The target is the N-terminal domain-containing protein of the GspE family, associated with type II secretion, from Myxococcia. Its site spans strand, loop and helical surfaces that mix charged and hydrophobic side chains.

Target sequence: MNEQQKQELMNWLPEEMRSEEILEQKAEAVGFSLQEYYEILWHAFLESYINEERLLRGADEQALALVPLSLSQRFGILPIDYVEERKFLVIAALHRPTHEEDEFMRTLYKHIPVHDIKLFWARPEAFAKAQALNYQQDI

The starting binder is an antibody Fv: VH: EVQLVESGGGLVQPGGSLRLSCAASGFTISSEWMSWVRQAPGKGLEWVASINPYNGNTDYADSVKGRFTISADTSKNTAYLQMNSLRAEDTAVYYCAREEIITFSADLWGQGTLVTVSS VL: DIQMTQSPSSLSASVGDRVTITCRASQDVRKYLAWYQQKPGKAPKLLIYSASSLQSGVPSRFSGSGSGTDFTLTISSLQPEDFATYYCQQSLKYPPTFGQGTKVEIK

Predicted starting complex, target first:
């Protein structure tokens, strides 16, 4: 892993795990080198990302109605699916460090009238393509 | 290690009040629904209440609406059930559970705490 | 409210038997159906979610099938630790509702 990837991973980890010294101790406890432990954590981080083929298929119509272009641009989010019976929304979002995630989610709940949100991260290139596909009629 | 631990159960008279706590460890309660499910002696499972800790959205079973209040304190990583105007039919083991958001299924349960409502 | 009806209410079986439990919803719940196992004095344990998906750490002898209104839990070869009460639950619509339970006893 390069230094930029390590920084992204550190931002994703719980606050109590954000030092190489702590990660080294945890790796030793399970019989891994620090580098092996970084690779395990990096793989888990990558799996928090949305499938890009699903993203590019576009949002369900009900999900799209909940997240107009102005909200998508303001918060860096895209709607994916909506389960109306549970008022449950699945979104894709441009990645943020883990320590910012709680405040981001609280902000989303203030602007989107749903009971629950599941967030996946999206890579910037795929996000930009999907945003254009979802909202092309509203430009 | 991921776990939920309930506390606050006990014996209480009809019309009394009791507050249950559900302390989470190994995860934060902020991204998933926290729920209470009860089981009367020798009976099946009954959902009681759920809360989304980020926005405070709640839902209640009709049998407890107006008497019970679910709440969460994310700074303490703990959910609560305030039970007022208790009745004999509220006698049960009370479980707290974490509902997985995508599946809506309870993938983590506490050990339960017994509430007995008796004169 | 969506009513969940399990069948049978109880059954007796021997170690090694194939056991089948059914659950019927009064309304379409799509795939939002879970199966739980509960042993005496213990909390419920999730076995199957989304009708047919096996929860992590659950033995492969457990399987679920169905969608909509008719669902089945199957234990392919009953083990001594499988003697318990099994509950289905729909979680699509509030209030989430459980079946009445099926007690599996040793013969």

Every binding outcome and structure here comes from computation, not experiment. HC and LC mark heavy- and light-chain residues, numbered sequentially along each chain, and unmarked residues belong to the target. Each mutant is built on and compared with the baseline, the best design so far.

The first mutant is HC p.Asn52Leu + LC p.Tyr32Leu. HC Asn52, in CDR-H2, hydrogen-bonds to Asp116, while LC Tyr32, in CDR-L1, grazes Val83. The pair is predicted to weaken binding greatly. No reliable complex emerges. Leucine cannot replace the hydrogen bond, but either mutation could be responsible.

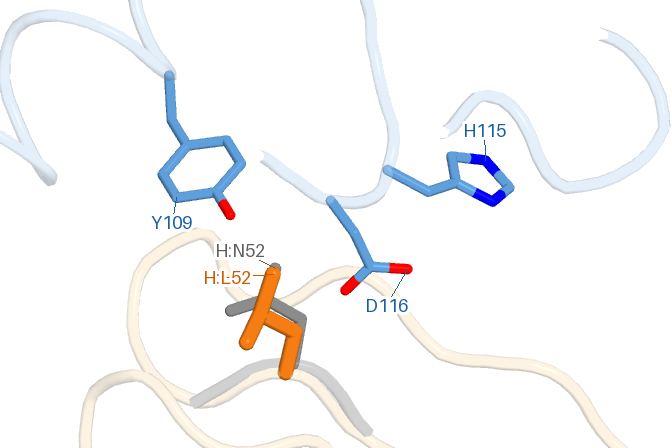
HC p.Asn52Leu is overlaid on the earlier pose near Tyr109, His115 and Asp116, with the old side chain gray, the new orange and the target blue. Dashes in these pictures mark polar contacts in a single prediction; only those that persist from model to model count as bonds in the text.

HC p.Asn57Tyr replaces a CDR-H2 residue resting against His115. It makes the antibody bind worse in the model. The pose becomes uncertain, so contacts offer no explanation, though the large ring may fit poorly beside this target loop.

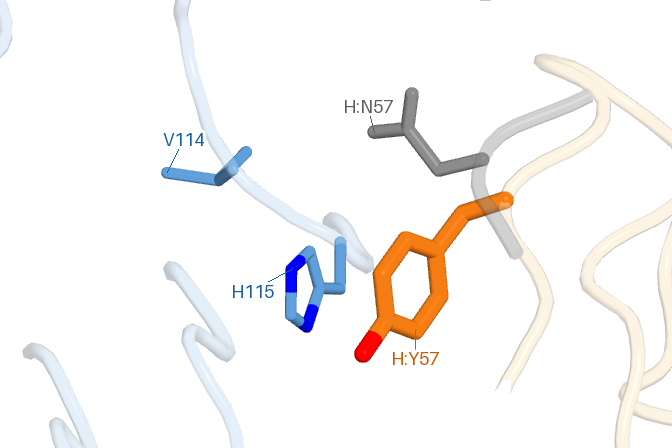
HC p.Asn57Tyr is shown with Val114 and His115.

In HC p.Tyr54Leu + LC p.Pro96Leu, the CDR-H2 tyrosine being replaced lies against Asp102, Met105 and Tyr109, and the CDR-L3 proline has no consistent contact. As a result of the pair, predicted affinity increases, and this mutant becomes the baseline. HC Leu54 keeps those helical partners and adds Arg106, while LC Leu96 brushes Arg86. Hydrogen bonds also appear from HC Ser30 to Asp102 and HC Asp59 to His115. Leucine may fit the helix better, although this comparison cannot separate the mutations.

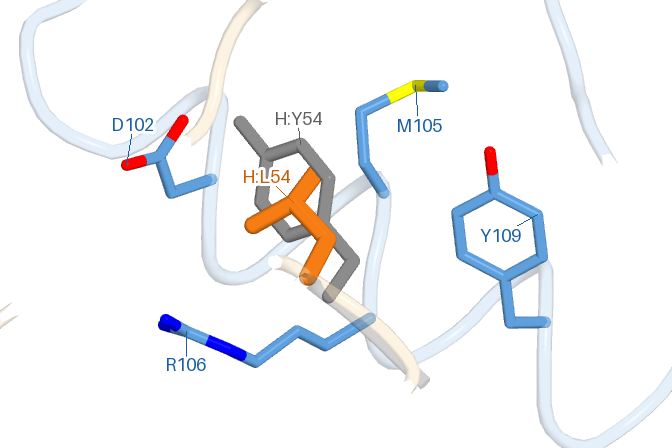
HC p.Tyr54Leu is shown with Asp102, Met105, Arg106 and Tyr109.

HC p.Asn55Asp + HC p.Phe104Leu + LC p.Tyr94Ala alters three contacting residues. HC Asn55 (CDR-H2) touches Tyr109 and hydrogen-bonds to the His115 backbone, HC Phe104 (CDR-H3) covers Val83, Arg86 and Phe88, and LC Tyr94 (CDR-L3) lies against Arg86 and hydrogen-bonds to it. Against the baseline, the mutant is expected to bind far more weakly. The antibody shifts: HC Asp55 only skims His115 and Asp116, HC Leu104 retains just Phe88, and LC Ala94 loses steady contact. Removing two rings around Arg86 and placing an acid near Asp116 could both contribute.

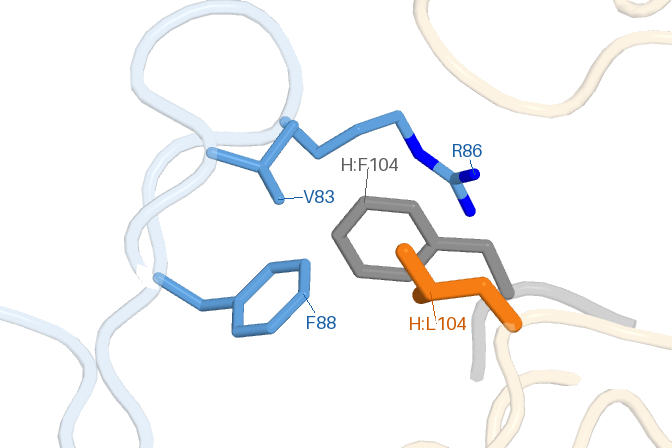
HC p.Phe104Leu is shown with Val83, Arg86 and Phe88, the old binder overlaid on the new pose.

HC p.Asn52Tyr + LC p.Leu96Tyr replaces an asparagine now hydrogen-bonded to both Tyr109 and Asp116, and a leucine at the fringe of Arg86. Its computed binding is judged much worse. The model finds no dependable pose. Crowding by either ring is plausible, as is loss of the asparagine's hydrogen bonds.

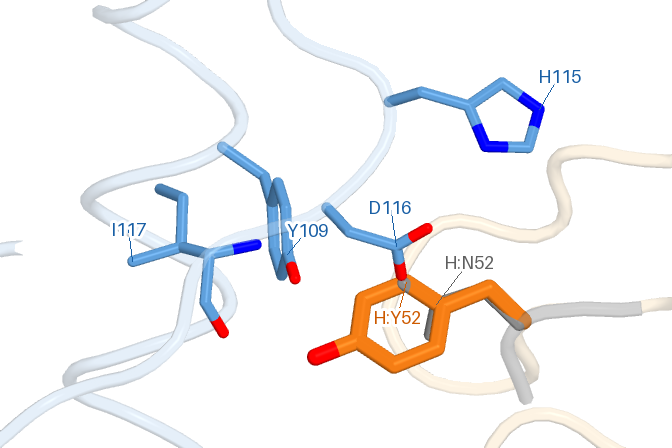
HC p.Asn52Tyr is overlaid on the earlier pose near Tyr109, His115, Asp116 and Ile117.

LC p.Ser91Asn changes a CDR-L3 residue whose backbone hydrogen-bonds to Arg86. The mutation strengthens predicted binding and joins the baseline. The backbone bond persists, while a salt bridge from HC Glu99 to Arg86 disappears, so the contacts do not explain the gain.

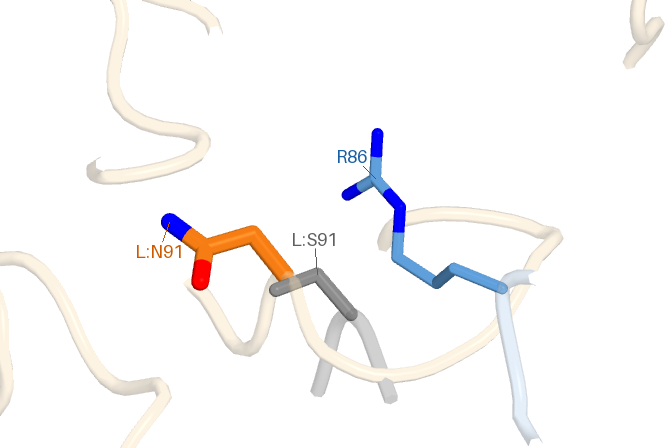
LC p.Ser91Asn is shown with Arg86.

HC p.Asn55Arg + HC p.Asp59Asn + HC p.Phe104Leu changes the asparagine at Tyr109 and His115, the CDR-H2 aspartate bonded to His115, and the ring over Val83, Arg86 and Phe88. Together they make the antibody bind far worse in the model. No credible complex forms, and the cause cannot be assigned to any one mutation.

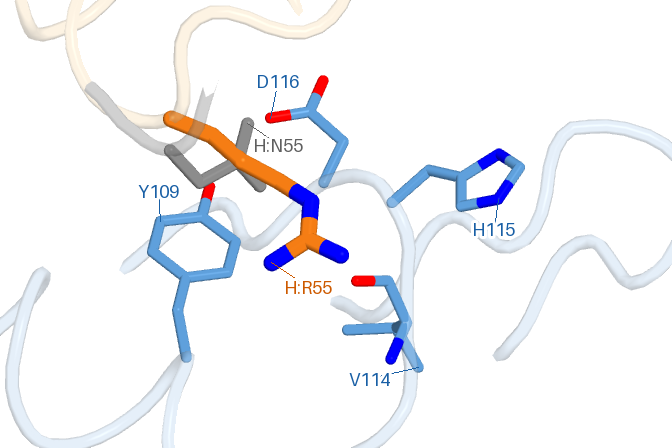
HC p.Asn55Arg is shown with Tyr109, Val114, His115 and Asp116.

HC p.Asn55Ser changes only the asparagine that touches Tyr109 and bonds to the His115 backbone. As a result, predicted affinity decreases. Serine still meets Tyr109 but loses the backbone bond, suggesting that it is too short to engage both partners. A new hydrogen bond from HC Thr74 to Arg106 does not compensate.

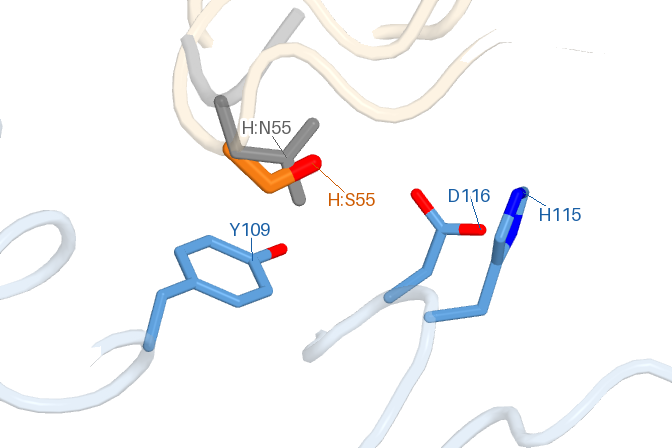
HC p.Asn55Ser is shown with Tyr109, His115 and Asp116.

HC p.Asp59Gln replaces the acid that hydrogen-bonds to His115 with a longer, neutral amide. Compared with the baseline, this mutant is modelled to bind more weakly. Glutamine scarcely reaches the histidine, and HC Trp33 and HC Ile102 both leave Phe88, although the HC Glu99 salt bridge returns. The short carboxylate probably helps position CDR-H2.

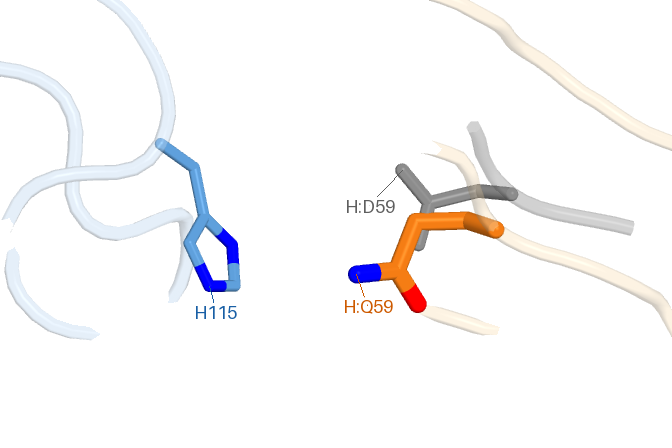
HC p.Asp59Gln is shown with His115.

HC p.Asp59Ile puts a branched hydrocarbon in place of the same His115 partner. Its predicted binding is judged worse. Isoleucine makes only glancing contact, and the same packing on Phe88 is lost. That polar and nonpolar replacements behave alike suggests that the aspartate's own chemistry matters.

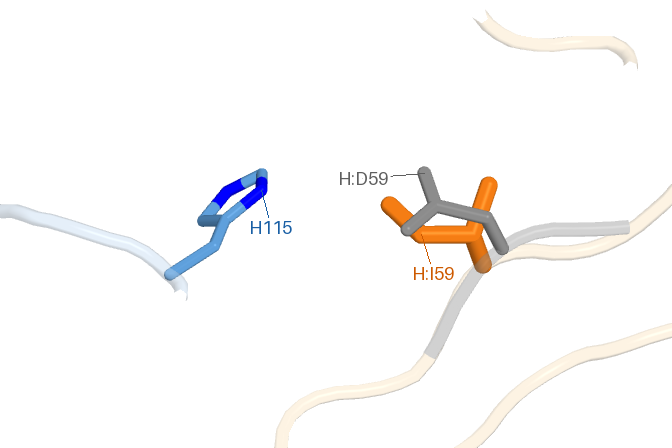
HC p.Asp59Ile is shown with His115.

HC p.Ile101Lys changes a CDR-H3 residue lying against Phe88 and Lys118. It is predicted to strengthen binding and is carried forward. Lysine keeps both contacts, presumably through its hydrocarbon stem, and HC Asn52 gains a hydrogen bond to the His115 backbone. A positive charge near Asp116 may help, though no salt bridge is gained at this stage.

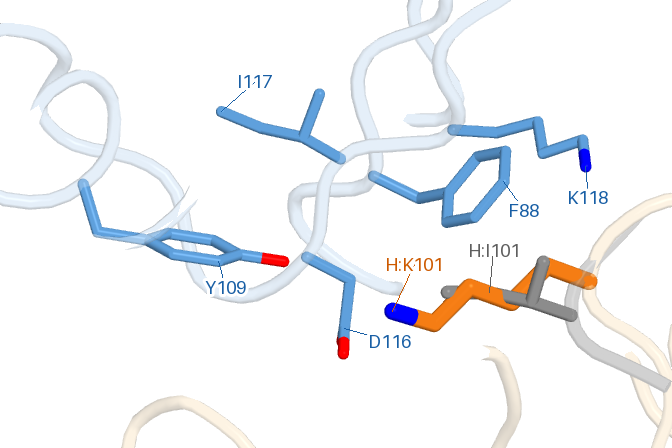
HC p.Ile101Lys is shown with Phe88, Tyr109, Asp116, Ile117 and Lys118.

HC p.Leu54Ala shortens the side chain spanning Asp102, Met105, Arg106 and Tyr109. It makes the antibody bind worse in the prediction. Alanine has no lasting target contact, and the bonds from HC Ser30 to Asp102 and HC Asn52 to His115 vanish. A methyl group appears too small to reach the helix.

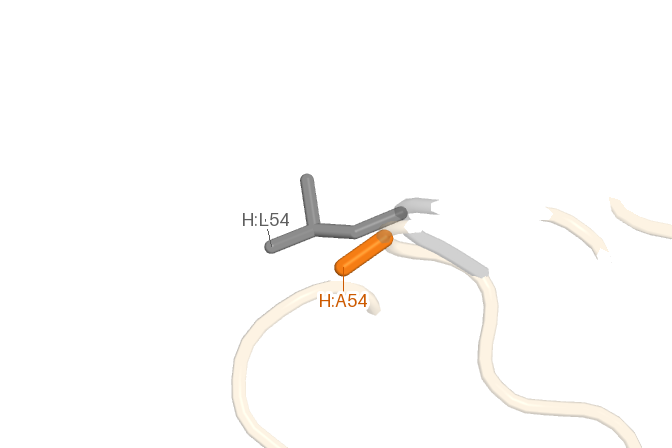
HC p.Leu54Ala is shown with the old binder overlaid on the new pose and no target residue near enough to draw.

HC p.Trp33Ile + HC p.Asn57His + LC p.Lys93Tyr involves three loops. HC Trp33 (CDR-H1) touches Arg86 and Phe88 and hydrogen-bonds to Asp116, HC Asn57 bonds to the His115 backbone, and LC Lys93 (CDR-L3) grazes Glu85 and Arg86. With these mutations, computed affinity increases, and all three enter the baseline. HC Ile33 retains only packing on Asp116, HC His57 rests against His115 and hydrogen-bonds to it, and LC Tyr93 lies on Glu85. Salt bridges form from HC Lys101 to Asp116 and HC Glu99 to Arg86. Removing the bulky indole may make room for them, but no mutation is isolated.

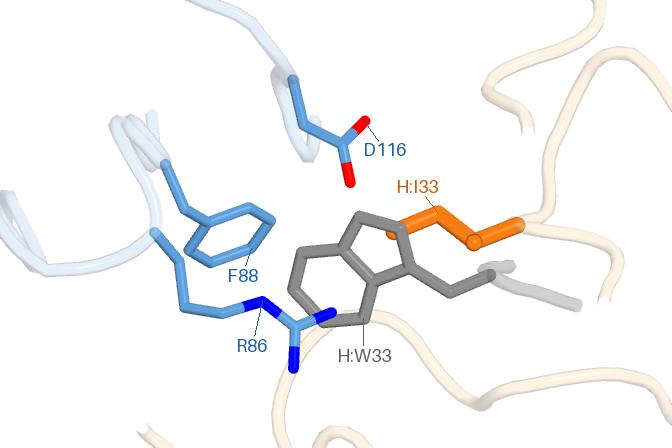
HC p.Trp33Ile is shown with Arg86, Phe88 and Asp116.

HC p.Asn55Leu + LC p.Tyr94Trp replaces the asparagine at Tyr109 and His115 and the tyrosine bonded to Arg86. Mutant and baseline are predicted to bind about equally, so the baseline stays. Both hydrogen bonds go, but leucine contacts Tyr109 and His115, and tryptophan covers Arg86. Packing may substitute for hydrogen bonding, or the mutations may offset each other.

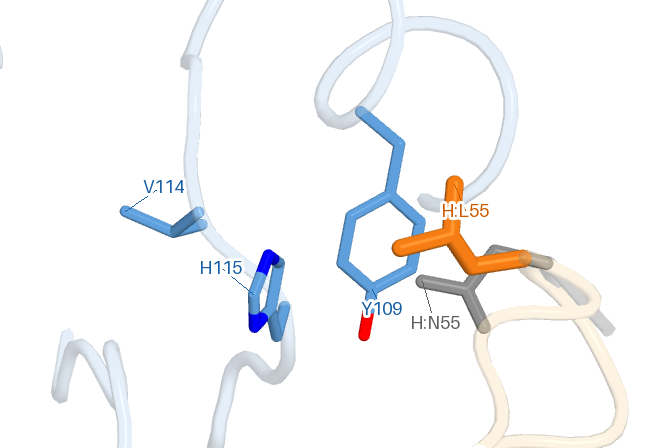
HC p.Asn55Leu is shown with Tyr109, Val114 and His115.

HC p.Leu54Tyr restores the original residue where leucine meets Asp102, Met105, Arg106 and Tyr109. Its modelled binding is judged worse. Tyrosine hydrogen-bonds to Asp102 but loses Arg106, and HC Ser30 gives up its own bond to Asp102. With the alanine result, this suggests that a medium-sized aliphatic group best fits the helix.

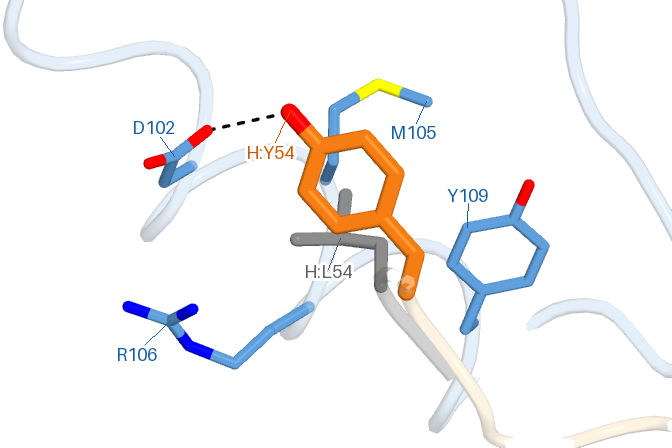
HC p.Leu54Tyr is shown with Asp102, Met105, Arg106 and Tyr109.

The best design, predicted to bind far better than the start and with a confidently modelled interface, carries HC p.Trp33Ile + HC p.Tyr54Leu + HC p.Asn57His + HC p.Ile101Lys + LC p.Ser91Asn + LC p.Lys93Tyr + LC p.Pro96Leu.

Its sequence is: VH: EVQLVESGGGLVQPGGSLRLSCAASGFTISSEIMSWVRQAPGKGLEWVASINPLNGHTDYADSVKGRFTISADTSKNTAYLQMNSLRAEDTAVYYCAREEKITFSADLWGQGTLVTVSS VL: DIQMTQSPSSLSASVGDRVTITCRASQDVRKYLAWYQQKPGKAPKLLIYSASSLQSGVPSRFSGSGSGTDFTLTISSLQPEDFATYYCQQNLYYPLTFGQGTKVEIK

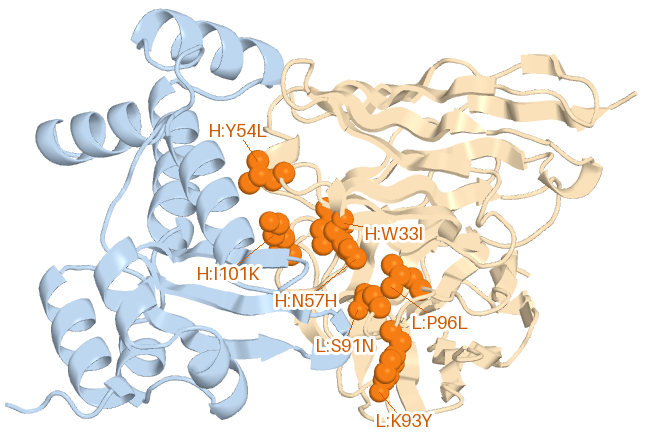
The final complex has the target in pale blue, the binder in pale orange and side chains differing from the start as orange spheres.

Against the target helix, the predictions favor leucine at HC 54 over alanine or tyrosine. Around Tyr109, His115 and Asp116, they favor compact hydrogen-bonding residues: HC Asn52, HC Asn55 and HC Asp59, although the last has no steady contact in the final model. Histidine at HC 57 is accommodated. HC Lys101 supplies both packing on Phe88 and a charge for Asp116. Arg86 is held by HC Glu99, the LC Asn91 backbone and the rings of HC Phe104 and LC Tyr94, while LC Arg30, LC Leu92 and LC Tyr93 engage Glu85.

The predictions argue against serine at HC 55, tyrosine at HC 57, and glutamine or isoleucine at HC 59. Replacing HC Asn52 or shrinking HC Phe104 also looks risky, though those mutations appear only in combinations.